# Design review: a nanobody against a Bacteroidota RNA-binding protein

Target, an RNA-binding protein from Bacteroidota (possibly a single domain): MGSYSIGEALNLLLERSKWKPKVTELRMREEWEAITSKTIAKYTRDVKLQNGVLTIYTDVAPLKQELFFGKEQLIRNINEYFKEMVVNDIVVK

Starting nanobody: QLQLVESGGGLVQAGGSMRLSCAASRNVKFPYMGWHRQAPGKQRELVAKIEFDSIDYADSVKGRFTISRDNTKNTVYLQMNSLKVEDTAVYYCAAAEGLFSPPYWGQGTQVTVSS

Backbone model:
Amino acid sequence: MGSYSIGEALNLLLERSKWKPKVTELRMREEWEAITSKTIAKYTRDVKLQNGVLTIYTDVAPLKQELFFGKEQLIRNINEYFKEMVVNDIVVK
Amino acid sequence: QLQLVESGGGLVQAGGSMRLSCAASRNVKFPYMGWHRQAPGKQRELVAKIEFDSIDYADSVKGRFTISRDNTKNTVYLQMNSLKVEDTAVYYCAAAEGLFSPPYWGQGTQVTVSS
Repeated sequence: MGSYSIGEALNLLLERSKWKPKVTELRMREEWEAITSKTIAKYTRDVKLQNGVLTIYTDVAPLKQELFFGKEQLIRNINEYFKEMVVNDIVVK
Repeated sequence: QLQLVESGGGLVQAGGSMRLSCAASRNVKFPYMGWHRQAPGKQRELVAKIEFDSIDYADSVKGRFTISRDNTKNTVYLQMNSLKVEDTAVYYCAAAEGLFSPPYWGQGTQVTVSS
């Protein structure tokens, strides 16, 4: 309830919604080890988050298998870490 | 049914060394094996683990303890050097079939370090 006009309030809401996915992706990347583990982080080349789909890049075949078969648990762990539904699917590349 | 059997514990003087072993009863490669310990009145804590080829240690044991494994025997070892009285605990072997699977635990082996 500020002194904002309706136009100013709408712009602030639009800017927050525009930046929230980028902030979430940045936190995902920066906090990846805390979210997952030292092993997963060590062998992860990059993570990308788009439209609720987290793409995890790794060159280690055994880790790809573990992430694929464990993706439901990993989704739960990530969303619990952020205390909101930020990921609904995982793709491993 | 999987069983983990620890061995090698006992009494040792401070500054001494000891090697723990843990053998799995099934001929299955575990991607994740490790050691935890629980001192009297304390919660169980991670000591060292191997996940794939990645090794991790608790800060309190870095440089003194070395974890290794023999995949042909499904056995994990903990070499403990420069032992301190604070290392006195029951040491538990753990193994998991996947990164997200609950671990199996051994019964534990007592390590007592006297001054």

The site was largely helical. At the outset, the binder's CDR2 loop lay against target Lys38, Thr39, Pro62, Leu63 and Glu66, while CDR3 met target Ile40 and the stretch from Glu66 to Leu74. Numbering is sequential along each chain, without an antibody scheme.

All structures and binding effects described here were predicted by computation, and none should be taken as an experimental result. Each step was made on, and compared with, the best design so far, called the parent.

## Step 1: Asp56Asn

Binder Asp56, in CDR2, lay against target Lys38 and formed a salt bridge with it. With asparagine in its place, the modelled interface deteriorated, and the parent was kept. The variant could not be placed reliably on the target. Since asparagine is similar in size but neutral, the lost charge was the likely cause.

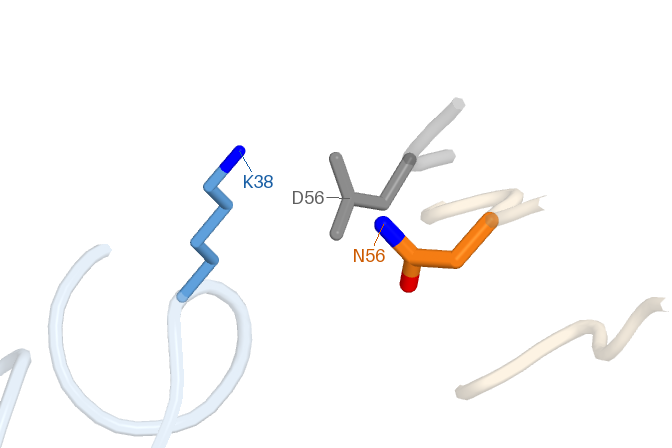
Asp56Asn beside target Lys38, with the old side chain in gray, the new one in orange and the target in blue. Only one of the repeated predictions is pictured each time, with dashes for its possible hydrogen bonds; the discussion ignores those that don't recur across predictions.

## Step 2: Glu51Ser

Serine replaced CDR2 Glu51, which touched target Thr39 and hydrogen-bonded to it. The modelled interface deteriorated, so glutamate stayed. No dependable binding arrangement emerged; serine may have been too short to reach the same surface.

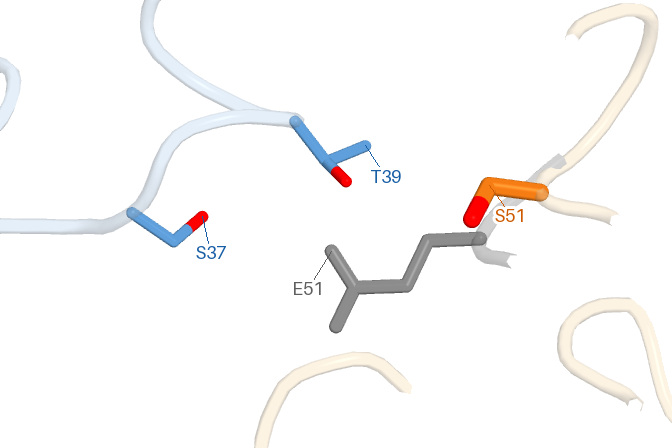
Glu51Ser with target Ser37 and Thr39.

## Step 3: Gly98Lys

Gly98, in CDR3, only grazed target Glu66. Replacing it with lysine made the modelled interface deteriorate, and glycine was retained. Despite the prospect of pairing opposite charges, the binder's position was uncertain. The loop may have had little tolerance for a side chain here.

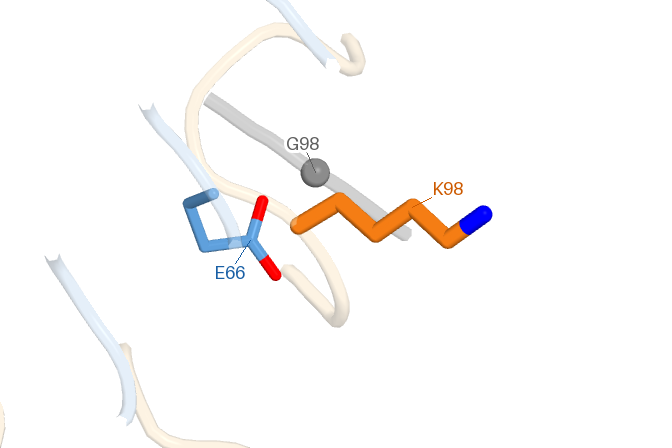
Gly98Lys near target Glu66.

## Step 4: Phe52Leu

The ring of CDR2 Phe52 rested on target Thr39, Pro62, Leu63 and Glu66. With leucine there, the modelled interface improved greatly, and this variant became the parent. Leu52 kept contact with target Thr39 and Leu63, while binder Pro31 came against target Glu66. A smaller hydrophobic group probably let the neighbouring loops settle more comfortably.

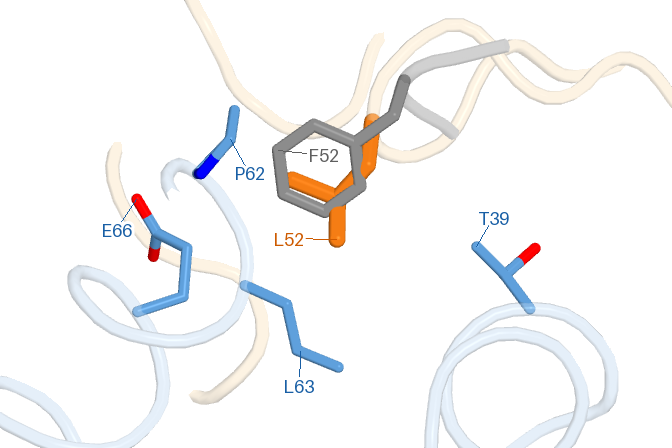
Phe52Leu among target Thr39, Pro62, Leu63 and Glu66.

## Step 5: Leu52Tyr

Binder Leu52, in contact with target Thr39 and Leu63, was changed to tyrosine. The modelled interface deteriorated sharply, and leucine remained. The complex had no trustworthy geometry, but the comparison with phenylalanine suggested that an aromatic ring was too bulky for this spot.

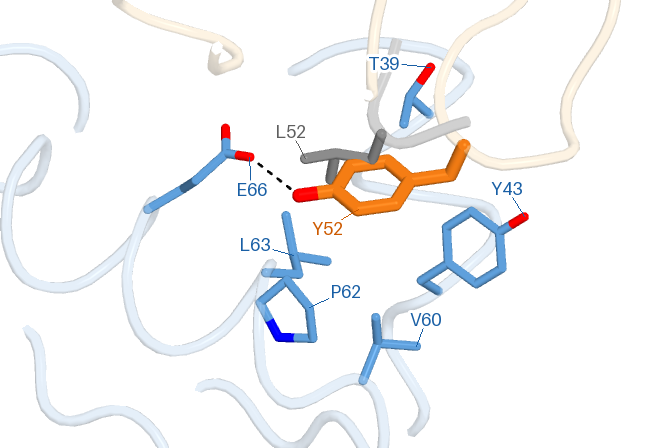
Leu52Tyr with target Thr39, Tyr43, Val60, Pro62, Leu63 and Glu66.

## Step 6: Glu51Thr

This step put threonine in place of binder Glu51, the hydrogen-bond partner of target Thr39. A large deterioration of the modelled interface followed, and the replacement was dropped. Thr51 still touched target Thr39 but made no hydrogen bond, and binder Leu52 lost its contact with that residue. The short, branched side chain apparently disturbed its neighbour's fit as well.

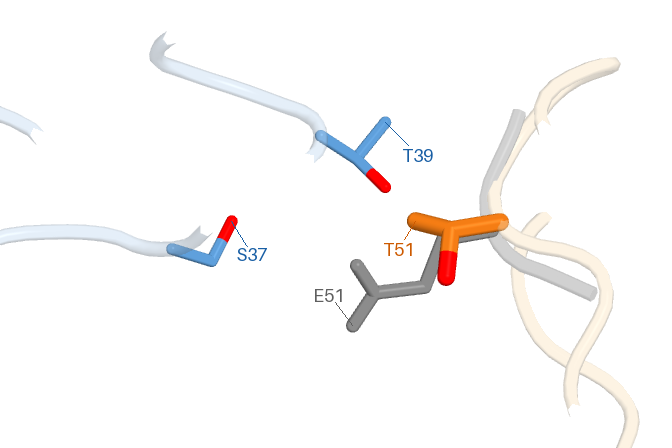
Glu51Thr alongside target Ser37 and Thr39.

## Step 7: Leu52Ala

Binder Leu52, seated on target Thr39 and Leu63, was trimmed to alanine. The modelled interface deteriorated greatly, leaving the parent in place. No clear binding mode was found. A methyl group was probably too small to fill the space, which pointed to a size preference between alanine and the aromatics.

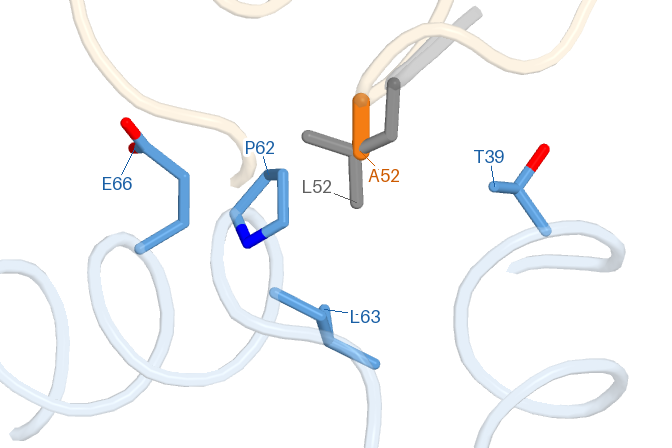
Leu52Ala facing target Thr39, Pro62, Leu63 and Glu66.

## Step 8: Phe100Glu

In the parent, CDR3 Phe100 lay across target Ile40, Leu67, Gly70, Gln73 and Leu74. Glutamate at this position caused the modelled interface to deteriorate severely and was discarded. The variant lacked a reliable placement, plausibly because burying a carboxylate against a mostly nonpolar patch is costly.

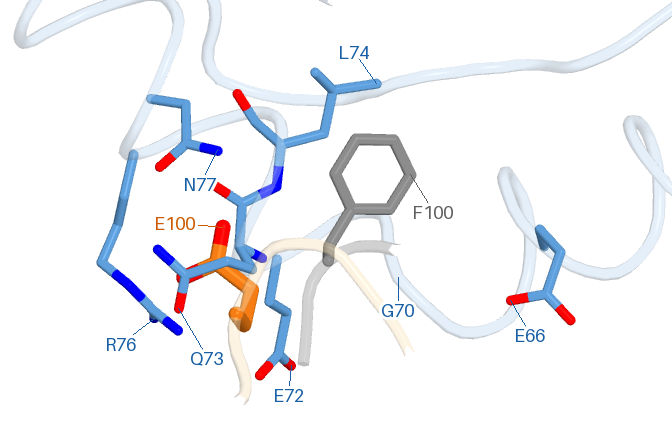
Phe100Glu, overlaid on the parent's bound position, with nearby target residues including Gly70, Gln73 and Leu74.

## Step 9: Ser54Asp

Ser54, a CDR2 residue touching target Thr39, became aspartate. The modelled interface improved, and Asp54 was carried forward. It kept that contact, added a hydrogen bond to Thr39, reached target Tyr43 and formed a salt bridge with target Lys42. A short acid seemed well suited to this lysine-bearing edge of the site.

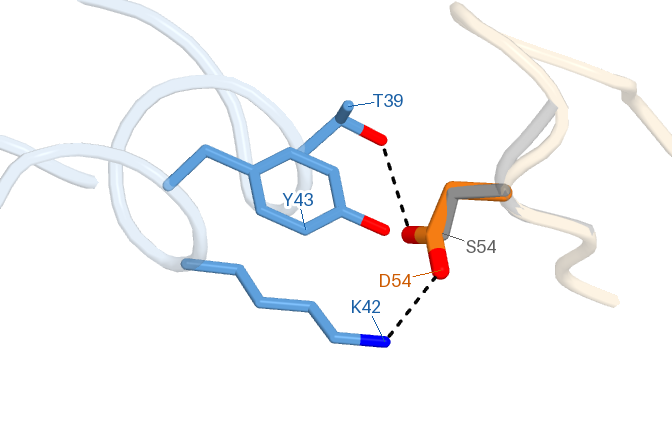
Ser54Asp with target Thr39, Lys42 and Tyr43.

## Step 10: Glu51Asp

Binder Glu51, still hydrogen-bonded to target Thr39, was shortened to aspartate. The modelled interface deteriorated by a wide margin, so the parent stood. The binder could not be positioned with confidence. Because the charge was preserved, glutamate's reach appeared to matter, in keeping with the serine and threonine results.

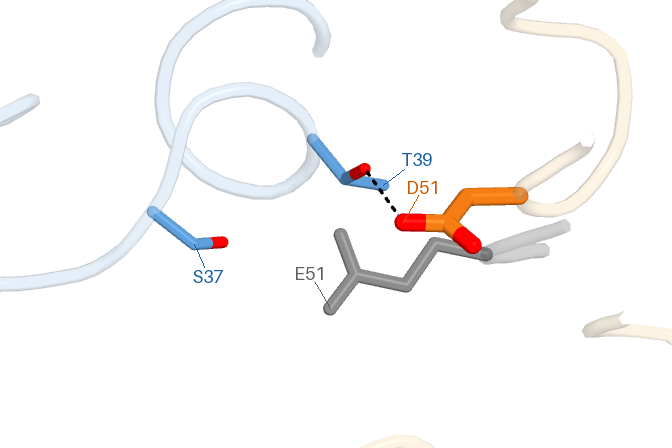
Glu51Asp near target Ser37 and Thr39.

## Step 11: Phe100Met

Methionine was substituted for binder Phe100, which covered target Ile40, Leu67, Gly70, Gln73 and Leu74. The modelled interface deteriorated, and phenylalanine was kept. Met100 touched only Gly70 and Gln73 on the target, missing the aliphatic side chains. A slender, flexible chain probably could not cover the patch as a broad ring did.

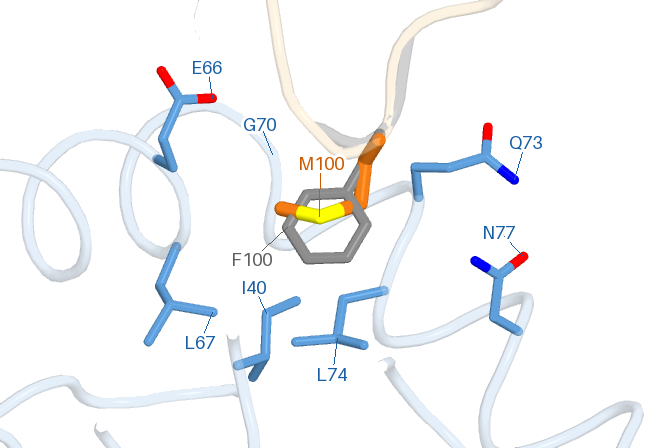
Phe100Met with the target patch around Ile40, Leu67, Gly70, Gln73 and Leu74.

## Step 12: Leu52Ala and Phe100Leu

Alanine replaced binder Leu52, which met target Thr39 and Leu63, and leucine replaced binder Phe100 on the patch around target Leu67 and Leu74. The modelled interface deteriorated heavily, and neither was adopted. The bound arrangement was unresolved. Leu52Ala alone had been very damaging in step 7, so the effect of Phe100Leu could not be judged.

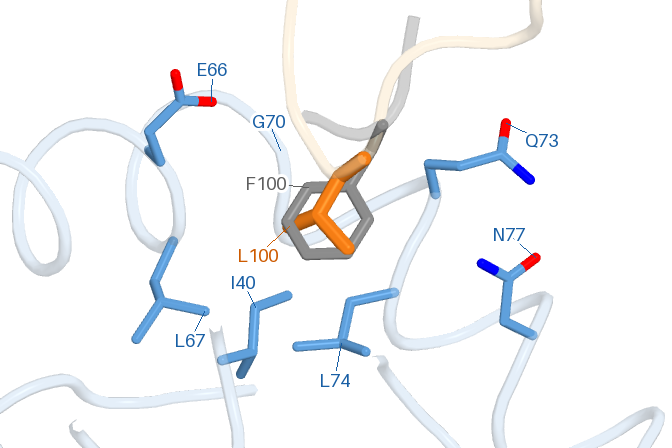
Phe100Leu with target residues including Ile40, Leu67, Gly70 and Leu74.

## Step 13: Ser101Ala

CDR3 Ser101 had no persistent contact with the target and was changed to alanine. The modelled interface was essentially unchanged, and the parent was retained. Ala101 also stayed clear of the target, suggesting that the hydroxyl contributed little.

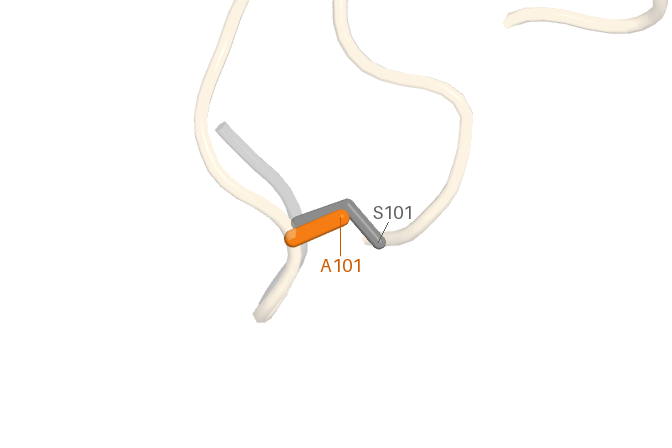
Ser101Ala, with no target residue close enough to show.

## Step 14: Phe30Leu and Met33Val

In CDR1, Phe30 became leucine and Met33 became valine; neither original residue engaged the target consistently. The modelled interface stayed about level, and the pair was not carried forward. The new side chains found no lasting partners either, so the smaller hydrophobic pair appeared merely tolerated.

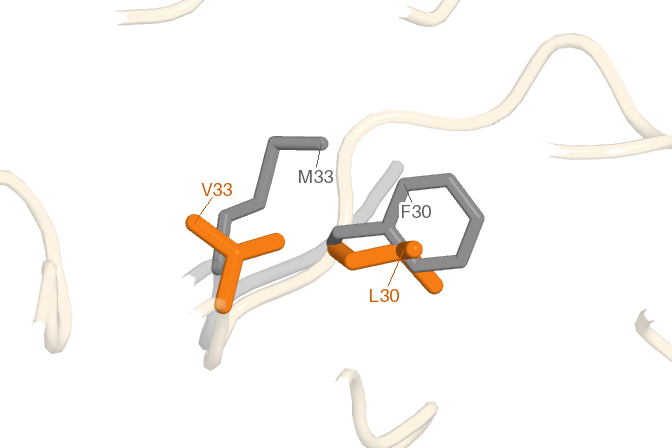
Phe30Leu and Met33Val, with no target residue in drawing range.

## Step 15: Lys29Arg and Ile55Pro

Arginine replaced CDR1 Lys29 and proline replaced CDR2 Ile55, both positions without sustained target contact. The modelled interface improved, and both replacements entered the parent. Neither new residue held a contact with the target. Elsewhere, binder Glu51 lost its hydrogen bond to target Thr39, and binder framework Lys62 came near the like-charged target Lys38.

These contacts did not explain the gain. Proline may have stiffened the loop between binder Asp54 and Asp56, but neither replacement was tested alone.

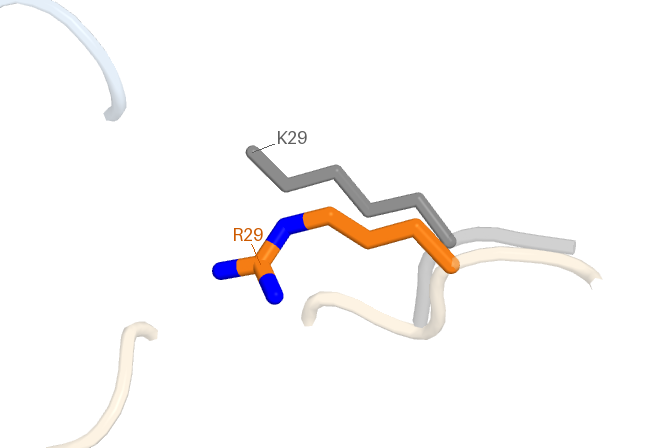
Lys29Arg, with no target residue near enough to appear.

## Step 16: Ser101Glu

Binder Ser101, still without a regular target partner, was replaced by glutamate. This made no appreciable difference to the modelled interface, and serine stayed. Glu101 formed no stable contact either, as might be expected of a side chain facing solvent.

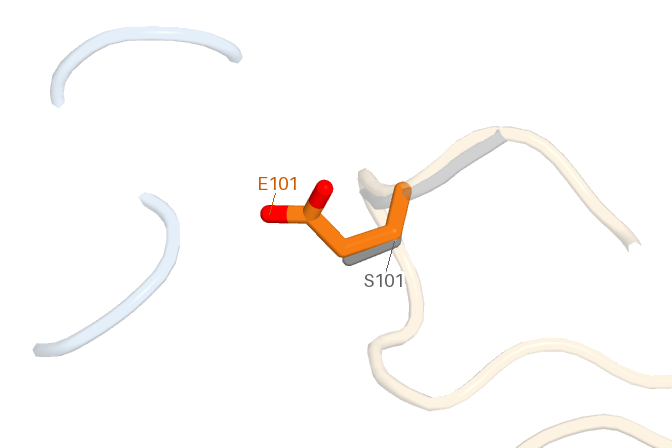
Ser101Glu, with the target too distant to be drawn.

## Step 17: Asp54Gln and Asp56Tyr

Binder Asp54 hydrogen-bonded to target Thr39 and paired with target Lys42, while binder Asp56 paired with target Lys38. They became glutamine and tyrosine, respectively. The modelled interface deteriorated, and both aspartates were kept.

Gln54 touched target Thr39, Lys42 and Tyr43, hydrogen-bonding to Lys42 and Tyr43, and Tyr56 leaned on target Lys38. Binder Glu51 regained its bond to target Thr39, and binder Leu52 reached target Tyr43. These additions apparently failed to offset the lost salt bridges, although the cost could not be divided between the replacements.

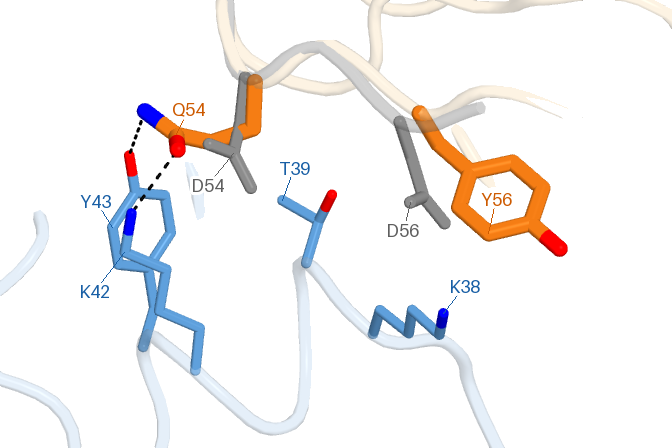
Asp54Gln and Asp56Tyr with target Lys38, Thr39, Lys42 and Tyr43.

## Step 18: Asp54Tyr

Here binder Asp54 alone, the partner of target Thr39 and Lys42, was changed to tyrosine. The modelled interface deteriorated, so aspartate remained. Tyr54 lay against target Lys38, Thr39 and Lys42 without the hydrogen bond or salt bridge. Broader packing seemed a poor exchange for those polar interactions.

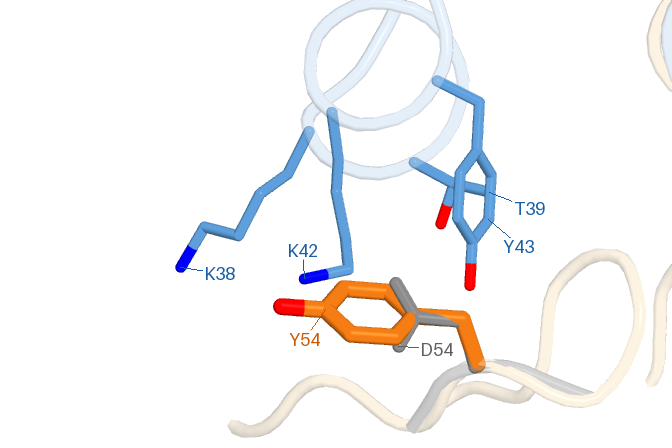
Asp54Tyr beside target Lys38, Thr39 and Lys42.

## Step 19: Gly98Ser

Serine took the place of binder Gly98, which just brushed target Glu66. The modelled interface deteriorated steeply, and glycine was kept. Ser98 made the same marginal contact, and binder Lys62 was no longer near target Lys38; neither observation accounted for the loss. Together with the lysine result, this suggested that CDR3 depended on glycine's small size or backbone freedom.

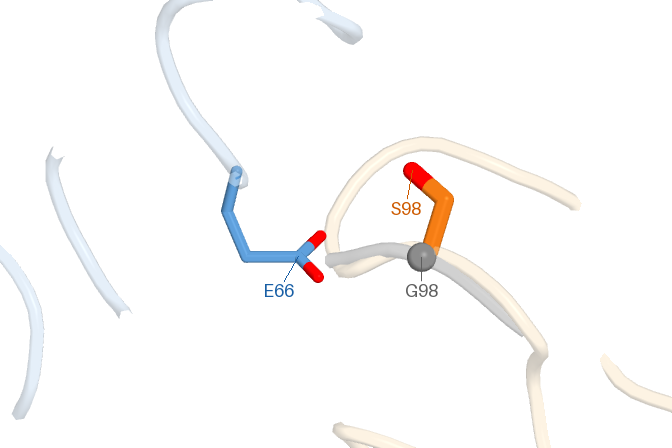
Gly98Ser next to target Glu66.

## The final design and what the target favored

The best design came from step 15 and carried Lys29Arg, Phe52Leu, Ser54Asp and Ile55Pro. Its modelled interface was greatly improved over the start and was predicted with confidence.

Final nanobody: QLQLVESGGGLVQAGGSMRLSCAASRNVRFPYMGWHRQAPGKQRELVAKIELDDPDYADSVKGRFTISRDNTKNTVYLQMNSLKVEDTAVYYCAAAEGLFSPPYWGQGTQVTVSS

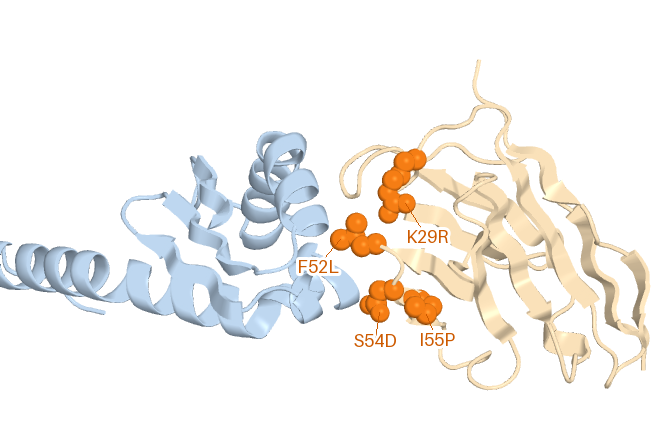
The whole final complex, with the target in pale blue, the binder in pale orange and side chains that differ from the start as orange spheres.

The predictions favored hydrophobic anchors of the proper size. At binder position 52, leucine suited the surface formed by target Thr39, Pro62 and Leu63 far better than alanine or either aromatic residue tried. At binder position 100, phenylalanine covered target Ile40, Leu67, Gly70, Gln73 and Leu74; methionine fared worse and glutamate much worse. Binder Leu99 touched target Ile40 and Glu66, with a backbone hydrogen bond to the latter, and binder Pro31 also met Glu66, but neither position was varied.

On the polar side, the predictions favored an acidic CDR2, with Asp54 paired to target Lys42 and Asp56 to target Lys38. Binder position 51 preferred the full length of glutamate, which in the final design rested on target Thr39 and hydrogen-bonded to target Ser37.

Away from the main contacts, the models favored keeping binder Gly98 and retaining Arg29 and Pro55 as a pair, while the replacements tried at 30, 33 and 101 made little difference. For predicted binding, the changes to avoid in the binder were shortening Glu51, making Leu52 much larger or smaller, neutralizing the CDR2 aspartates, adding a side chain at 98 and giving up the ring at 100.